The target is lysozyme from Lachnospiraceae.

Target sequence: MIDVRRAVIKLDGFAEDDAEDIRRCLMTLYSVRVGEQPLDRDFGIDNSFLDRPVNIAKNLFALEVIEKTKKYEKRAEVDKVEYEFQKTGQMIPIIYLKKRGDEA

Starting antibody Fv, with heavy (HC) and light (LC) chains each numbered sequentially: VH: EVQLVQSGAEVKKPGESLKISCKGSGYTFTDYDISWVRQMPGKGLEWMGFIYPKLIVINYAPSFQGQVTISADKSISTAYLQWSSLKASDTAMYYCAREIDDDDAGSLDSWGQGTLVTVSS VL: DIQMTQSPSSLSASVGDRVTITCRASQSIRNYLAWYQQKPGKAPKLLIYAASSLQSGVPSRFSGSGSGTDFTLTISSLQPEDFATYYCQQNGILPMTFGQGTKVEIK

Computed backbone of the complex, before any changes:
């Protein structure tokens, strides 16, 4: 179904130094399961949505990604989330992020 | 009285771009997925993909991934389907449709009137 | 992808007849199945969702049954306005897929 561990991060409009740092932070944030960080149990992604039907799970994962990015990476905001089919029949999230702005 | 109103019929040549629209009214546009469905002349229905406008969550059917772009503008309650380079095989009727608000069903309870796209030399 | 196979591809029936259309999924989709009616030149109209739930405004002569892989749409007493093509659609597994359609002609 949705393979959250293989999510792809795409950054747009960042300077190269910032992009590398932001990507590293987001890779850690999206790879950690909520409750696994002893000093911050809210850090990471709550994967409980994977029990839901896929039509619902896709939107719940996107919401979790958006909320956690807003909380833990102040320089970026999620622009959109796409899902790409693999030959195995699984879907990989493609997370597009842009600079956080006053209006965006 | 949910309504989905689509843009008008299009006659195009191969290689041209096109963006067709679907405007929702009578409900909270951002709360529902919008699907696009293709019907080739004399053929059945094909699901192309959907968008959840609130969060901009998009999923394409495999045969349409990379072939079209689905997008939305929340400020005007409008979803879009676009091609960068049309082919004659894109000649079809295109519907937008809203998913029912039952979390356990992805059924399409309201449909636009359709946009006929004709691509010919 | 889940293939949806409808039977029959077409049928002819008289007003008042009981009509049954079947839909088979290539793997279990539980009850995530919808039925649509489409008349020539018109958009499809949702009849049944969740295999057996009747959509608001749809006449009670339409009913749906089944779960897993085998599903049935029944029209208990065919009316002249029921002349149309009928499609099943699975929405339990992405990509969502439609059956090939069943054309109902009235004698």
């Amino acid at each position: 179904m949705i393979d959250v561990r293989r999510a792809v991060i795409k950054l747009d409009g960042f300077a190269e130094d910032d992009a590398e740092d932001i990507r590293r932070c987001l890779m850690t944030l999206y790879s950690v399961r909520v409750g696994e960080q002893p000093l911050d149990r809210d850090f990471g992604i709550d994967n409980s949505f994977l029990d839901r039907p896929v039509n619902i799970a896709k939107n719940l994962f996107a919401l979790e990604v958006i909320e956690k990015t807003k909380k833990y990476e102040k320089r970026a905001e999620v622009d959109k989330v796409e899902y790409e089919f693999q030959k195995t029949g699984q879907m990989i999230p493609i997370i597009y992020l842009k600079k956080r702005g006053d209006e965006a | 009285e949910v309504q989905l109103v689509q843009s008008g019929a299009e006659v195009k040549k191969p290689g041209e771009s096109l963006k067709i629209s679907c405007k929702g009214s009578g409900y909270t546009f951002t709360d529902y997925d919008i699907s696009w469905v293709r019907q080739m002349p004399g053929k059945g229905l094909e699901w192309m993909g959907f968008i959840y406008p609130k969060l901009i969550v998009i999923n394409y059917a495999p045969s349409f991934q990379g072939q079209v772009t689905i997008s939305a503008d929340k400020s005007i309650s409008t979803a879009y389907l676009q091609w960068s380079s049309l082919k004659a095989s894109d000649t079809a009727m295109y519907y937008c449709a809203r998913e029912i608000d039952d979390d356990d069903a992805g059924s399409l309870d309201s449909w636009g009137q359709g946009t006929l796209v004709t691509v010919s030399s | 992808d889940i293939q949806m196979t409808q039977s029959p591809s077409s049928l002819s029936a008289s007003v008042g007849d009981r009509v049954t259309i079947t839909c088979r999924a290539s793997q279990s989709i539980r009850n995530y199945l919808a039925w649509y009616q489409q008349k020539p030149g018109k958009a499809p109209k949702l009849l049944i969702y969740a295999a057996s739930s009747l959509q608001s405004g749809v006449p009670s002569r339409f009913s749906g049954s089944g779960s897993g892989t085998d599903f049935t749409l029944t029209i208990s007493s065919l009316q002249p306005e029921d002349f149309a093509t009928y499609y099943c659609q699975q929405n339990g597994i992405l990509p969502m897929t439609f059956g090939q359609g069943t054309k109902v002609e009235i004698k």

All structures and effects described here are computed predictions, and no binding has been measured.

## Mutant 1

HC Y52H/L55Y/I58L is combined with LC Y32F. HC Y52 contacts target N59, HC L55 lies against target A62, L63 and I66, and LC Y32 meets target P53. HC I58 touches target E82 and forms backbone hydrogen bonds with target V81 and Y83. Relative to the parent sequence, predicted binding is severely impaired. The mutant cannot be placed reliably, and no single substitution can be blamed.

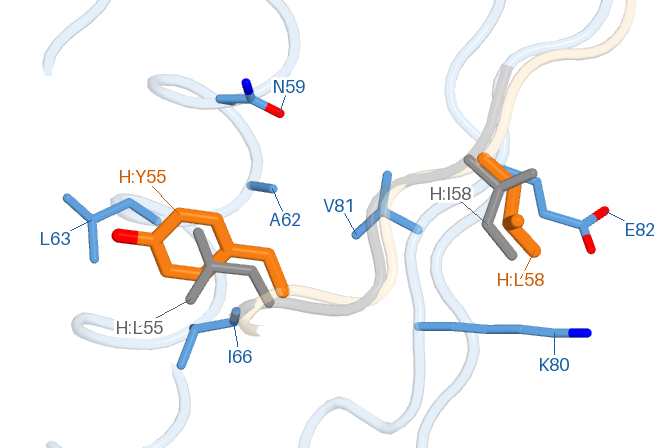
HC L55Y/I58L near target A62, L63, I66 and V81, with old side chains gray, new ones orange and target residues blue. In every panel, a dashed line is a polar contact in that particular model; the description keeps to bonds found in a majority of the models.

## Mutant 2

HC F50L/Y52R/I58D and LC G92M alter contacts with target K58, N59, the V81–Y83 strand and, marginally, V54, respectively. The predicted effect on binding is a large reduction. No dependable complex emerges; aspartate near target E82 may be one liability.

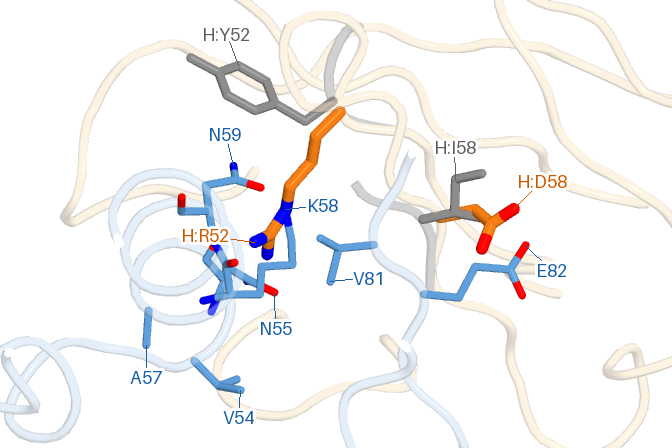
HC Y52R/I58D overlaid on the parent pose, near target N59, V81 and E82.

## Mutant 3

HC L55T/N59Y replaces the leucine on the target helix and an asparagine resting against target Y83 and F85. Predicted binding is sharply down. The pose is uncertain, and either lost nonpolar surface or added bulk could be responsible.

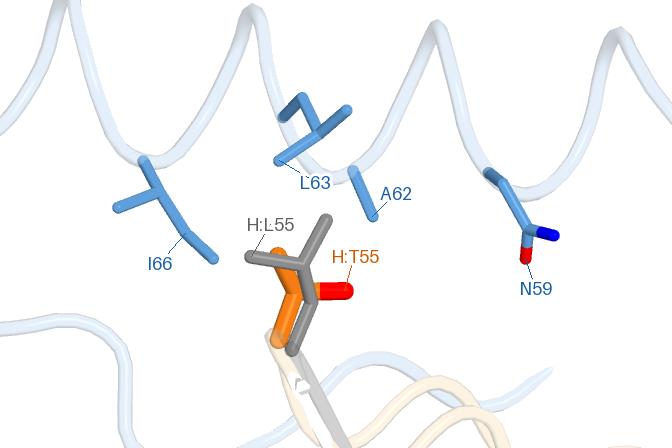
HC L55T beside target A62, L63 and I66.

## Mutant 4

HC Y52L/V57T/D103F is paired with LC L94W. HC Y52 meets target N59, HC V57 meets target K58, A62 and Y83, and HC D103 touches target I56 and forms a salt bridge with target R52. LC L94 contacts target V54, F85 and M91. Binding is expected to be greatly reduced. No reliable arrangement is found, and although phenylalanine cannot keep the salt bridge, its share of the loss is unknown.

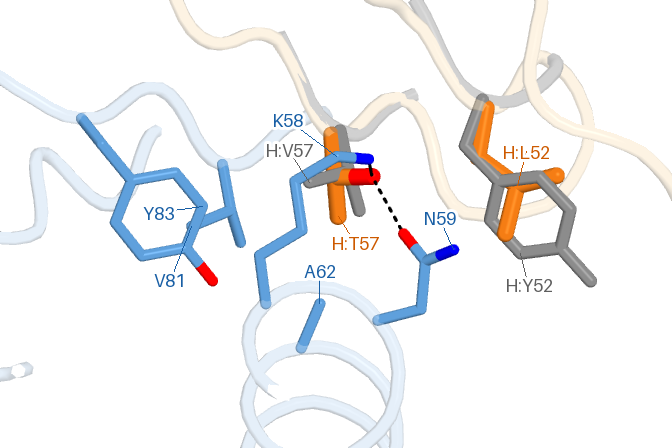
HC Y52L/V57T near target K58, N59, A62 and Y83.

## Mutant 5

HC L55E alone changes the residue facing target A62, L63 and I66. The modelled binder is severely impaired and has no well-defined pose. Burying a carboxylate on this nonpolar patch is probably costly. A preference for leucine would also fit the earlier tyrosine and threonine mutants.

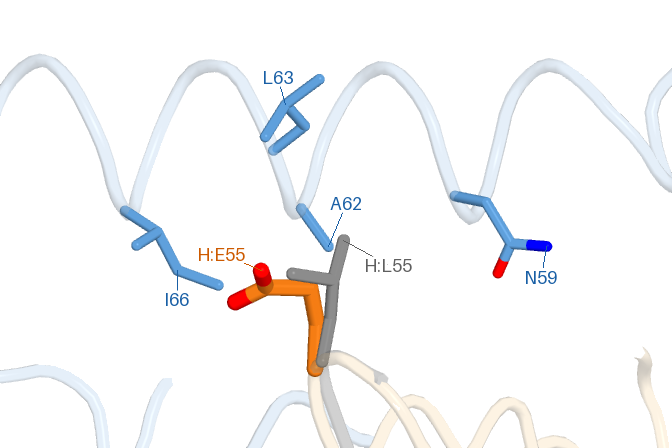
HC L55E overlaid on the parent pose, facing target A62, L63 and I66.

## Mutant 6

HC I58V shortens the side chain beside target E82, where the binder backbone pairs with target V81 and Y83. The computed effect is a large reduction in binding. The complex becomes uncertain, which the contacts do not readily explain, since valine can make the same backbone bonds.

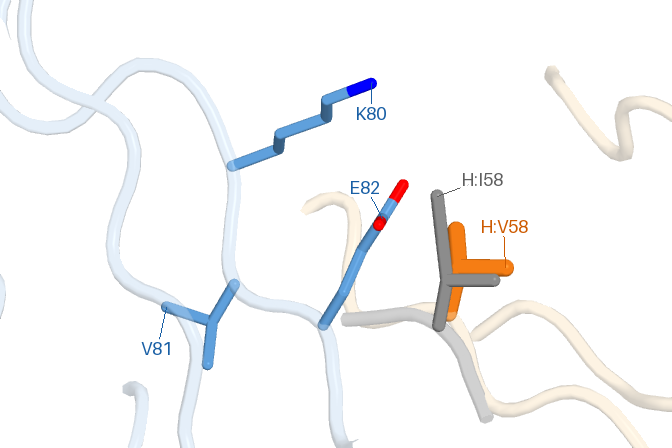
HC I58V alongside target K80, V81 and E82.

## Mutant 7

HC D104N neutralizes a CDR-H3 residue that has no persistent target contact. Predicted binding is up, and this mutant becomes the parent sequence. The asparagine makes no stable contact either, so any benefit is likely indirect, perhaps from less repulsion within a run of aspartates.

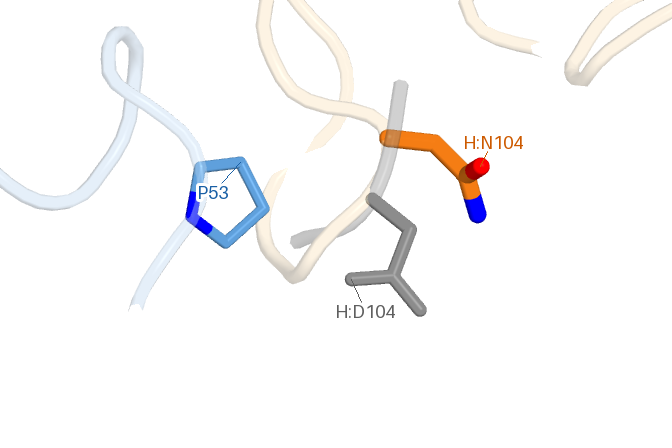
HC D104N with target P53 nearby.

## Mutant 8

In HC I56T/E99Q, the isoleucine contacts target K80 and bonds to the backbone of target V81, while the glutamate grazes target N55. Binding is predicted to be enhanced, and both substitutions enter the parent sequence. HC T56 keeps the existing contacts, and HC Q99 lightly touches target N55 and K58. Threonine may suit a polar strand edge, or removing another CDR-H3 charge may help; the two effects are not separated.

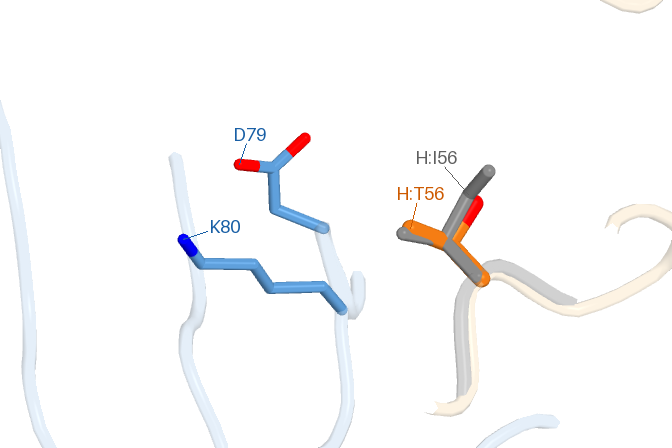
HC I56T near target D79 and K80.

## Mutant 9

HC F50Y/Y52I/A105K is combined with LC G92Y. The HC aromatics contact target K58 and N59, respectively, HC A105 touches target N55 and bonds to it through the backbone, and LC G92 skims target V54. Against the parent sequence, modelled binding is strongly impaired. No trustworthy pose results, possibly because large side chains replace small ones near target V54 and N55.

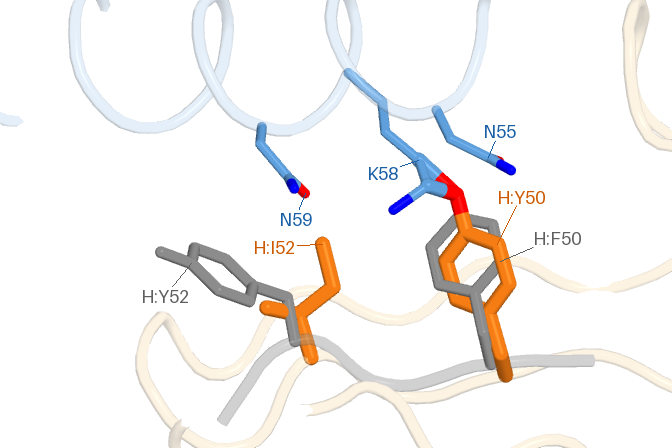
HC F50Y/Y52I near target N55, K58 and N59.

## Mutant 10

LC G92L alone replaces the glycine that skims target V54. The predicted effect is a large reduction in binding. Leucine adds no substantial contact, and the salt bridge between HC D103 and target R52 disappears. Together with the methionine and tyrosine mutants, this suggests that the loop needs glycine's small size or backbone freedom.

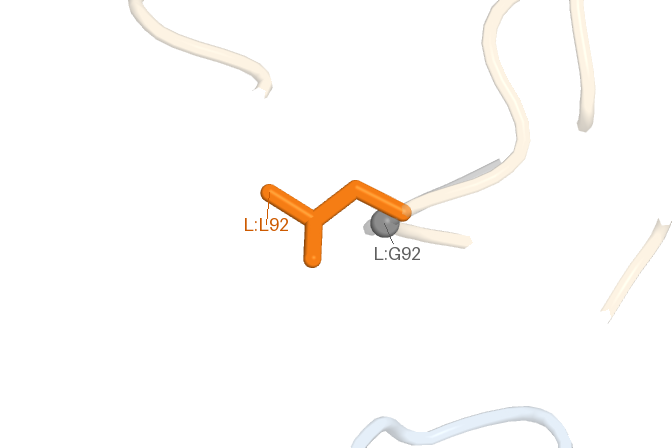
LC G92L, with no target residue close enough to be drawn.

## Mutant 11

LC N91L changes a residue whose backbone hydrogen bonds to target N55. Computed binding is far down. The leucine has no lasting target contact. Because the lost bond involves the backbone, the substitution probably shifts the loop in this sequence context.

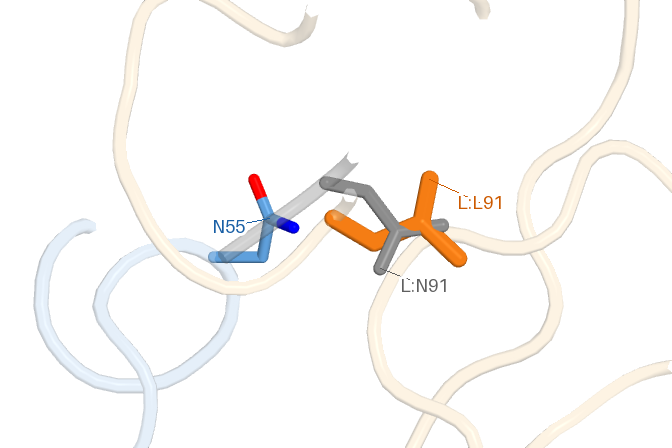
LC N91L near target N55.

## Mutant 12

HC A105D and LC Y32M replace the alanine bonded to target N55 and the ring against target P53. Binding is expected to be greatly reduced. The pose is unresolved. Both charged replacements of HC A105 accompany large losses, but neither is tested alone.

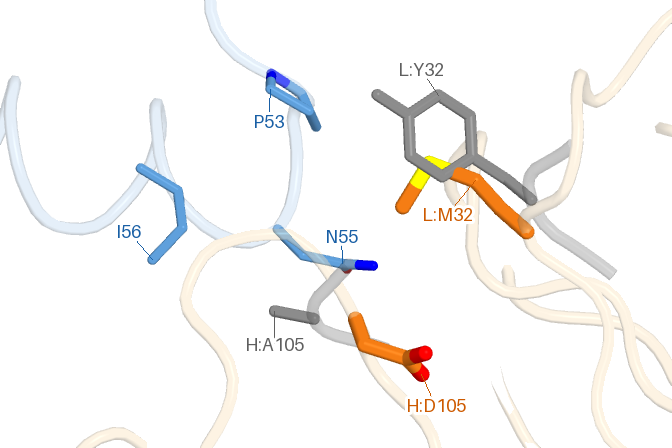
HC A105D and LC Y32M near target P53, N55 and I56.

## Mutant 13

HC D103E/G106L is combined with LC N91L/I93D. HC D103 pairs with target R52, and the LC N91 backbone bonds to target N55. HC G106 and LC I93 only brush target N55 and V54, respectively. The binder is improved in predicted binding, and all four substitutions pass into the parent sequence.

HC E103 keeps the salt bridge and also lies against target P53 and I56, while HC L106 adds contact with target I56. LC L91 retains the backbone bond this time, and LC D93 remains peripheral. HC Q99 gains a hydrogen bond to target N55 and LC G92 gains backbone bonds with target V54 and N55, although LC L94 leaves target F85. A closer fit around target R52–I56 plausibly explains the gain, but no substitution can be credited alone. The effect of LC N91L evidently depends on its neighbours.

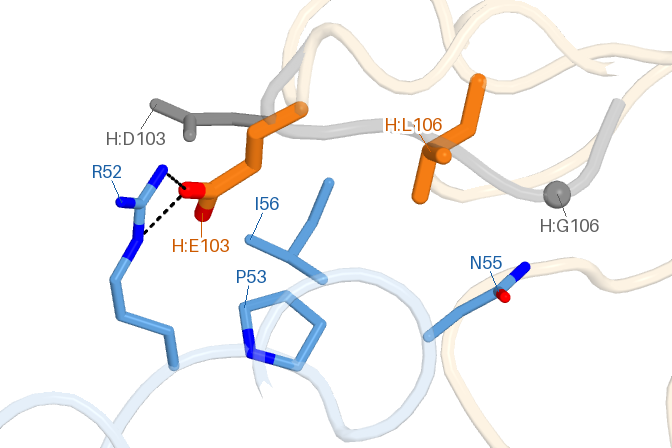
HC D103E/G106L near target R52, P53, N55 and I56.

## Mutant 14

LC D93E/L94N changes an aspartate at the fringe of target M1 and V54 and a leucine contacting target V54, N55, K58 and M91. The predicted effect is a reduction in binding. LC E93 stays peripheral, while LC N94 keeps target V54 and M91 and hydrogen bonds to target N55. HC D101 gains a salt bridge with target K58, but HC L106 leaves target I56 and LC G92 loses its bond to target N55. The new polar contacts apparently do not repay these losses.

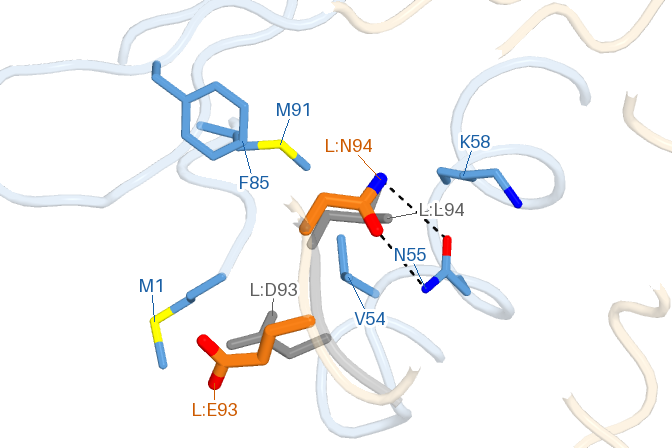
LC D93E/L94N near target V54, N55, K58 and M91.

## Mutant 15

HC D33E/F50W is paired with LC Y32Q/P95D. HC D33 forms a salt bridge with target K58 and a hydrogen bond to target N59, and HC F50 also contacts that lysine. LC Y32 and LC P95 meet target P53 and F85, respectively. Predicted binding is steeply down. The binder cannot be positioned with confidence; crowding around target K58 and a charge beside target F85 are both possible causes.

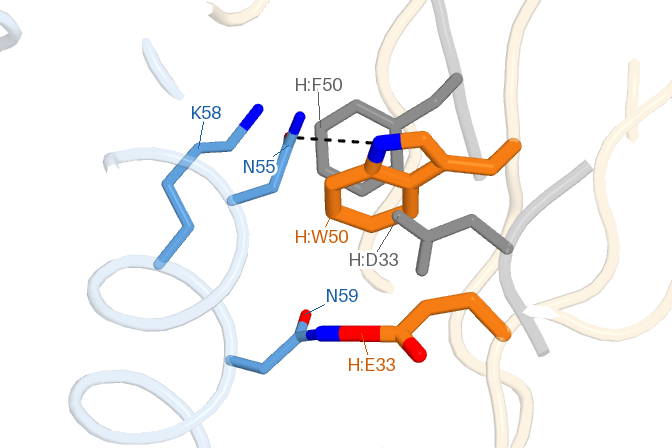
HC D33E/F50W near target K58 and N59.

## Mutant 16

HC Y52L/I58V/N59D is combined with LC Y32G. HC Y52 contacts target N59, HC I58 pairs with the target strand, and LC Y32 covers target P53. HC N59 touches target Y83 and F85 and bonds to the former's backbone. Modelled binding is greatly reduced.

HC L52 and HC V58 preserve their contacts, but HC D59 loses the hydrogen bond, perhaps for lack of an amide donor, and LC G32 no longer reaches the target. HC L55 also leaves target A62, HC L106 moves from target I56 to N55, and LC G92 loses its bond to target V54. The damage may therefore be spread across the interface.

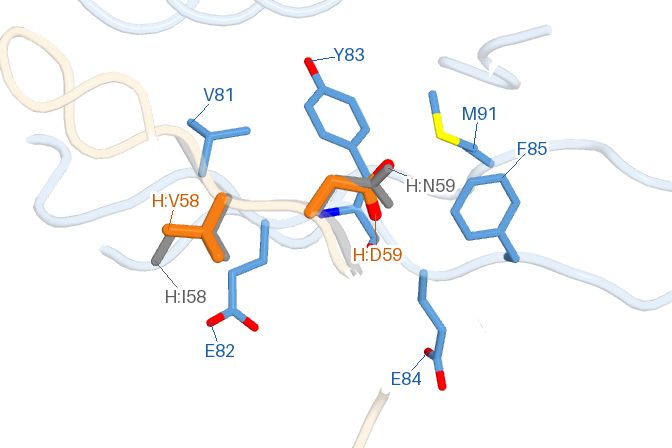
HC I58V/N59D along target V81–F85.

## Mutant 17

HC Y52F and LC Y32E replace the tyrosines against target N59 and P53. Relative to the parent sequence, predicted binding is essentially unchanged, and the substitutions are not kept. HC F52 preserves its contact, suggesting that the hydroxyl is dispensable, while LC E32 only grazes target P53. HC L106 shifts from target I56 to N55 and LC G92 loses its backbone bonds, so the contacts do not explain the neutral result.

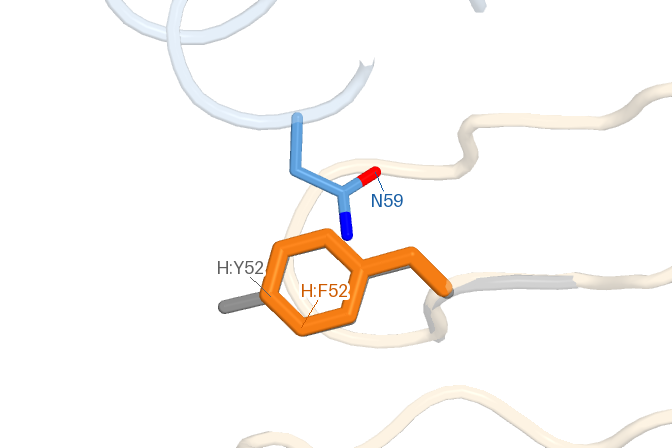
HC Y52F beside target N59.

## Mutant 18

HC N59R/D102S replaces the asparagine engaging target Y83 and F85 and an aspartate lightly touching target I56. The computed effect is a large reduction in binding. No credible pose is obtained. As with the tyrosine and aspartate mutants at HC position 59, loss of a compact amide may contribute, although that change is never isolated.

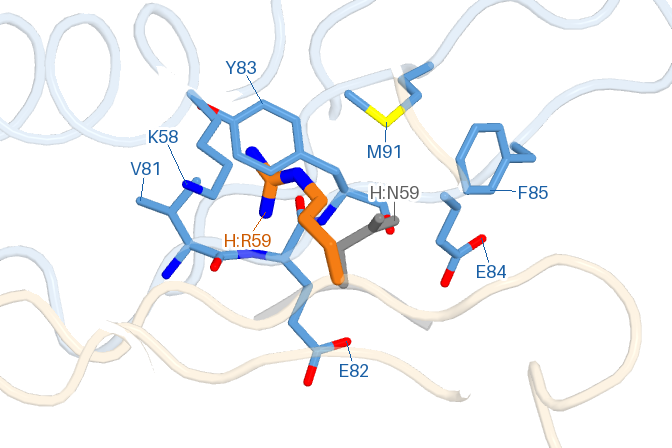
HC N59R overlaid on the parent pose, near target Y83, E84 and F85.

## Final design and target preferences

The best design is mutant 13, carrying HC I56T/E99Q/D103E/D104N/G106L and LC N91L/I93D. Its interface is modelled with confidence, and its predicted binding is far better than that of the starting antibody.

Final sequence: VH: EVQLVQSGAEVKKPGESLKISCKGSGYTFTDYDISWVRQMPGKGLEWMGFIYPKLTVINYAPSFQGQVTISADKSISTAYLQWSSLKASDTAMYYCARQIDDENALSLDSWGQGTLVTVSS VL: DIQMTQSPSSLSASVGDRVTITCRASQSIRNYLAWYQQKPGKAPKLLIYAASSLQSGVPSRFSGSGSGTDFTLTISSLQPEDFATYYCQQLGDLPMTFGQGTKVEIK

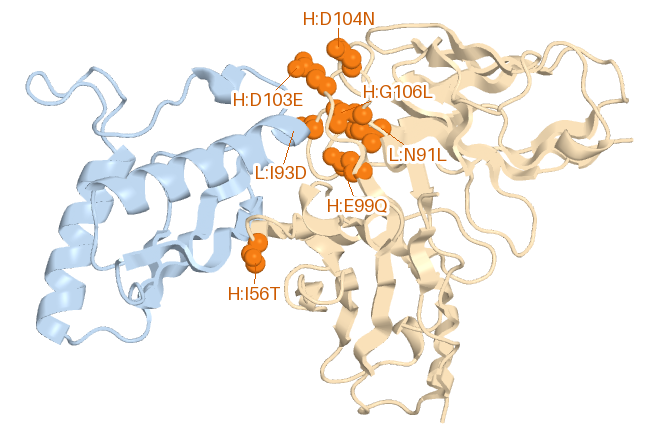
The final complex, with the target pale blue, the binder pale orange and side chains that differ from the start as orange spheres.

Along the target's V81–F85 strand, the predictions favor backbone pairing through HC T56 and HC I58, a compact amide at HC N59, and LC P95 against target F85. On the helix, they favor nonpolar HC L55 over target A62, L63 and I66, with acidic HC D33 and aromatic HC F50 and HC Y52 around target K58 and N59.

Near target R52–I56, the favored combination is an acid at HC position 103, a hydrogen-bonding HC Q99, leucines at HC position 106 and LC position 94, and backbone bonds from LC L91 and LC G92. Neutral asparagine is preferred to aspartate at HC position 104.

The clearest changes to avoid are an acid at HC L55, shortening HC I58 to valine, a bulky residue at LC G92, and LC N91L without its accompanying substitutions. Replacing HC N59 or placing a charge at HC A105 also appears unfavorable, though that evidence comes only from combined mutants.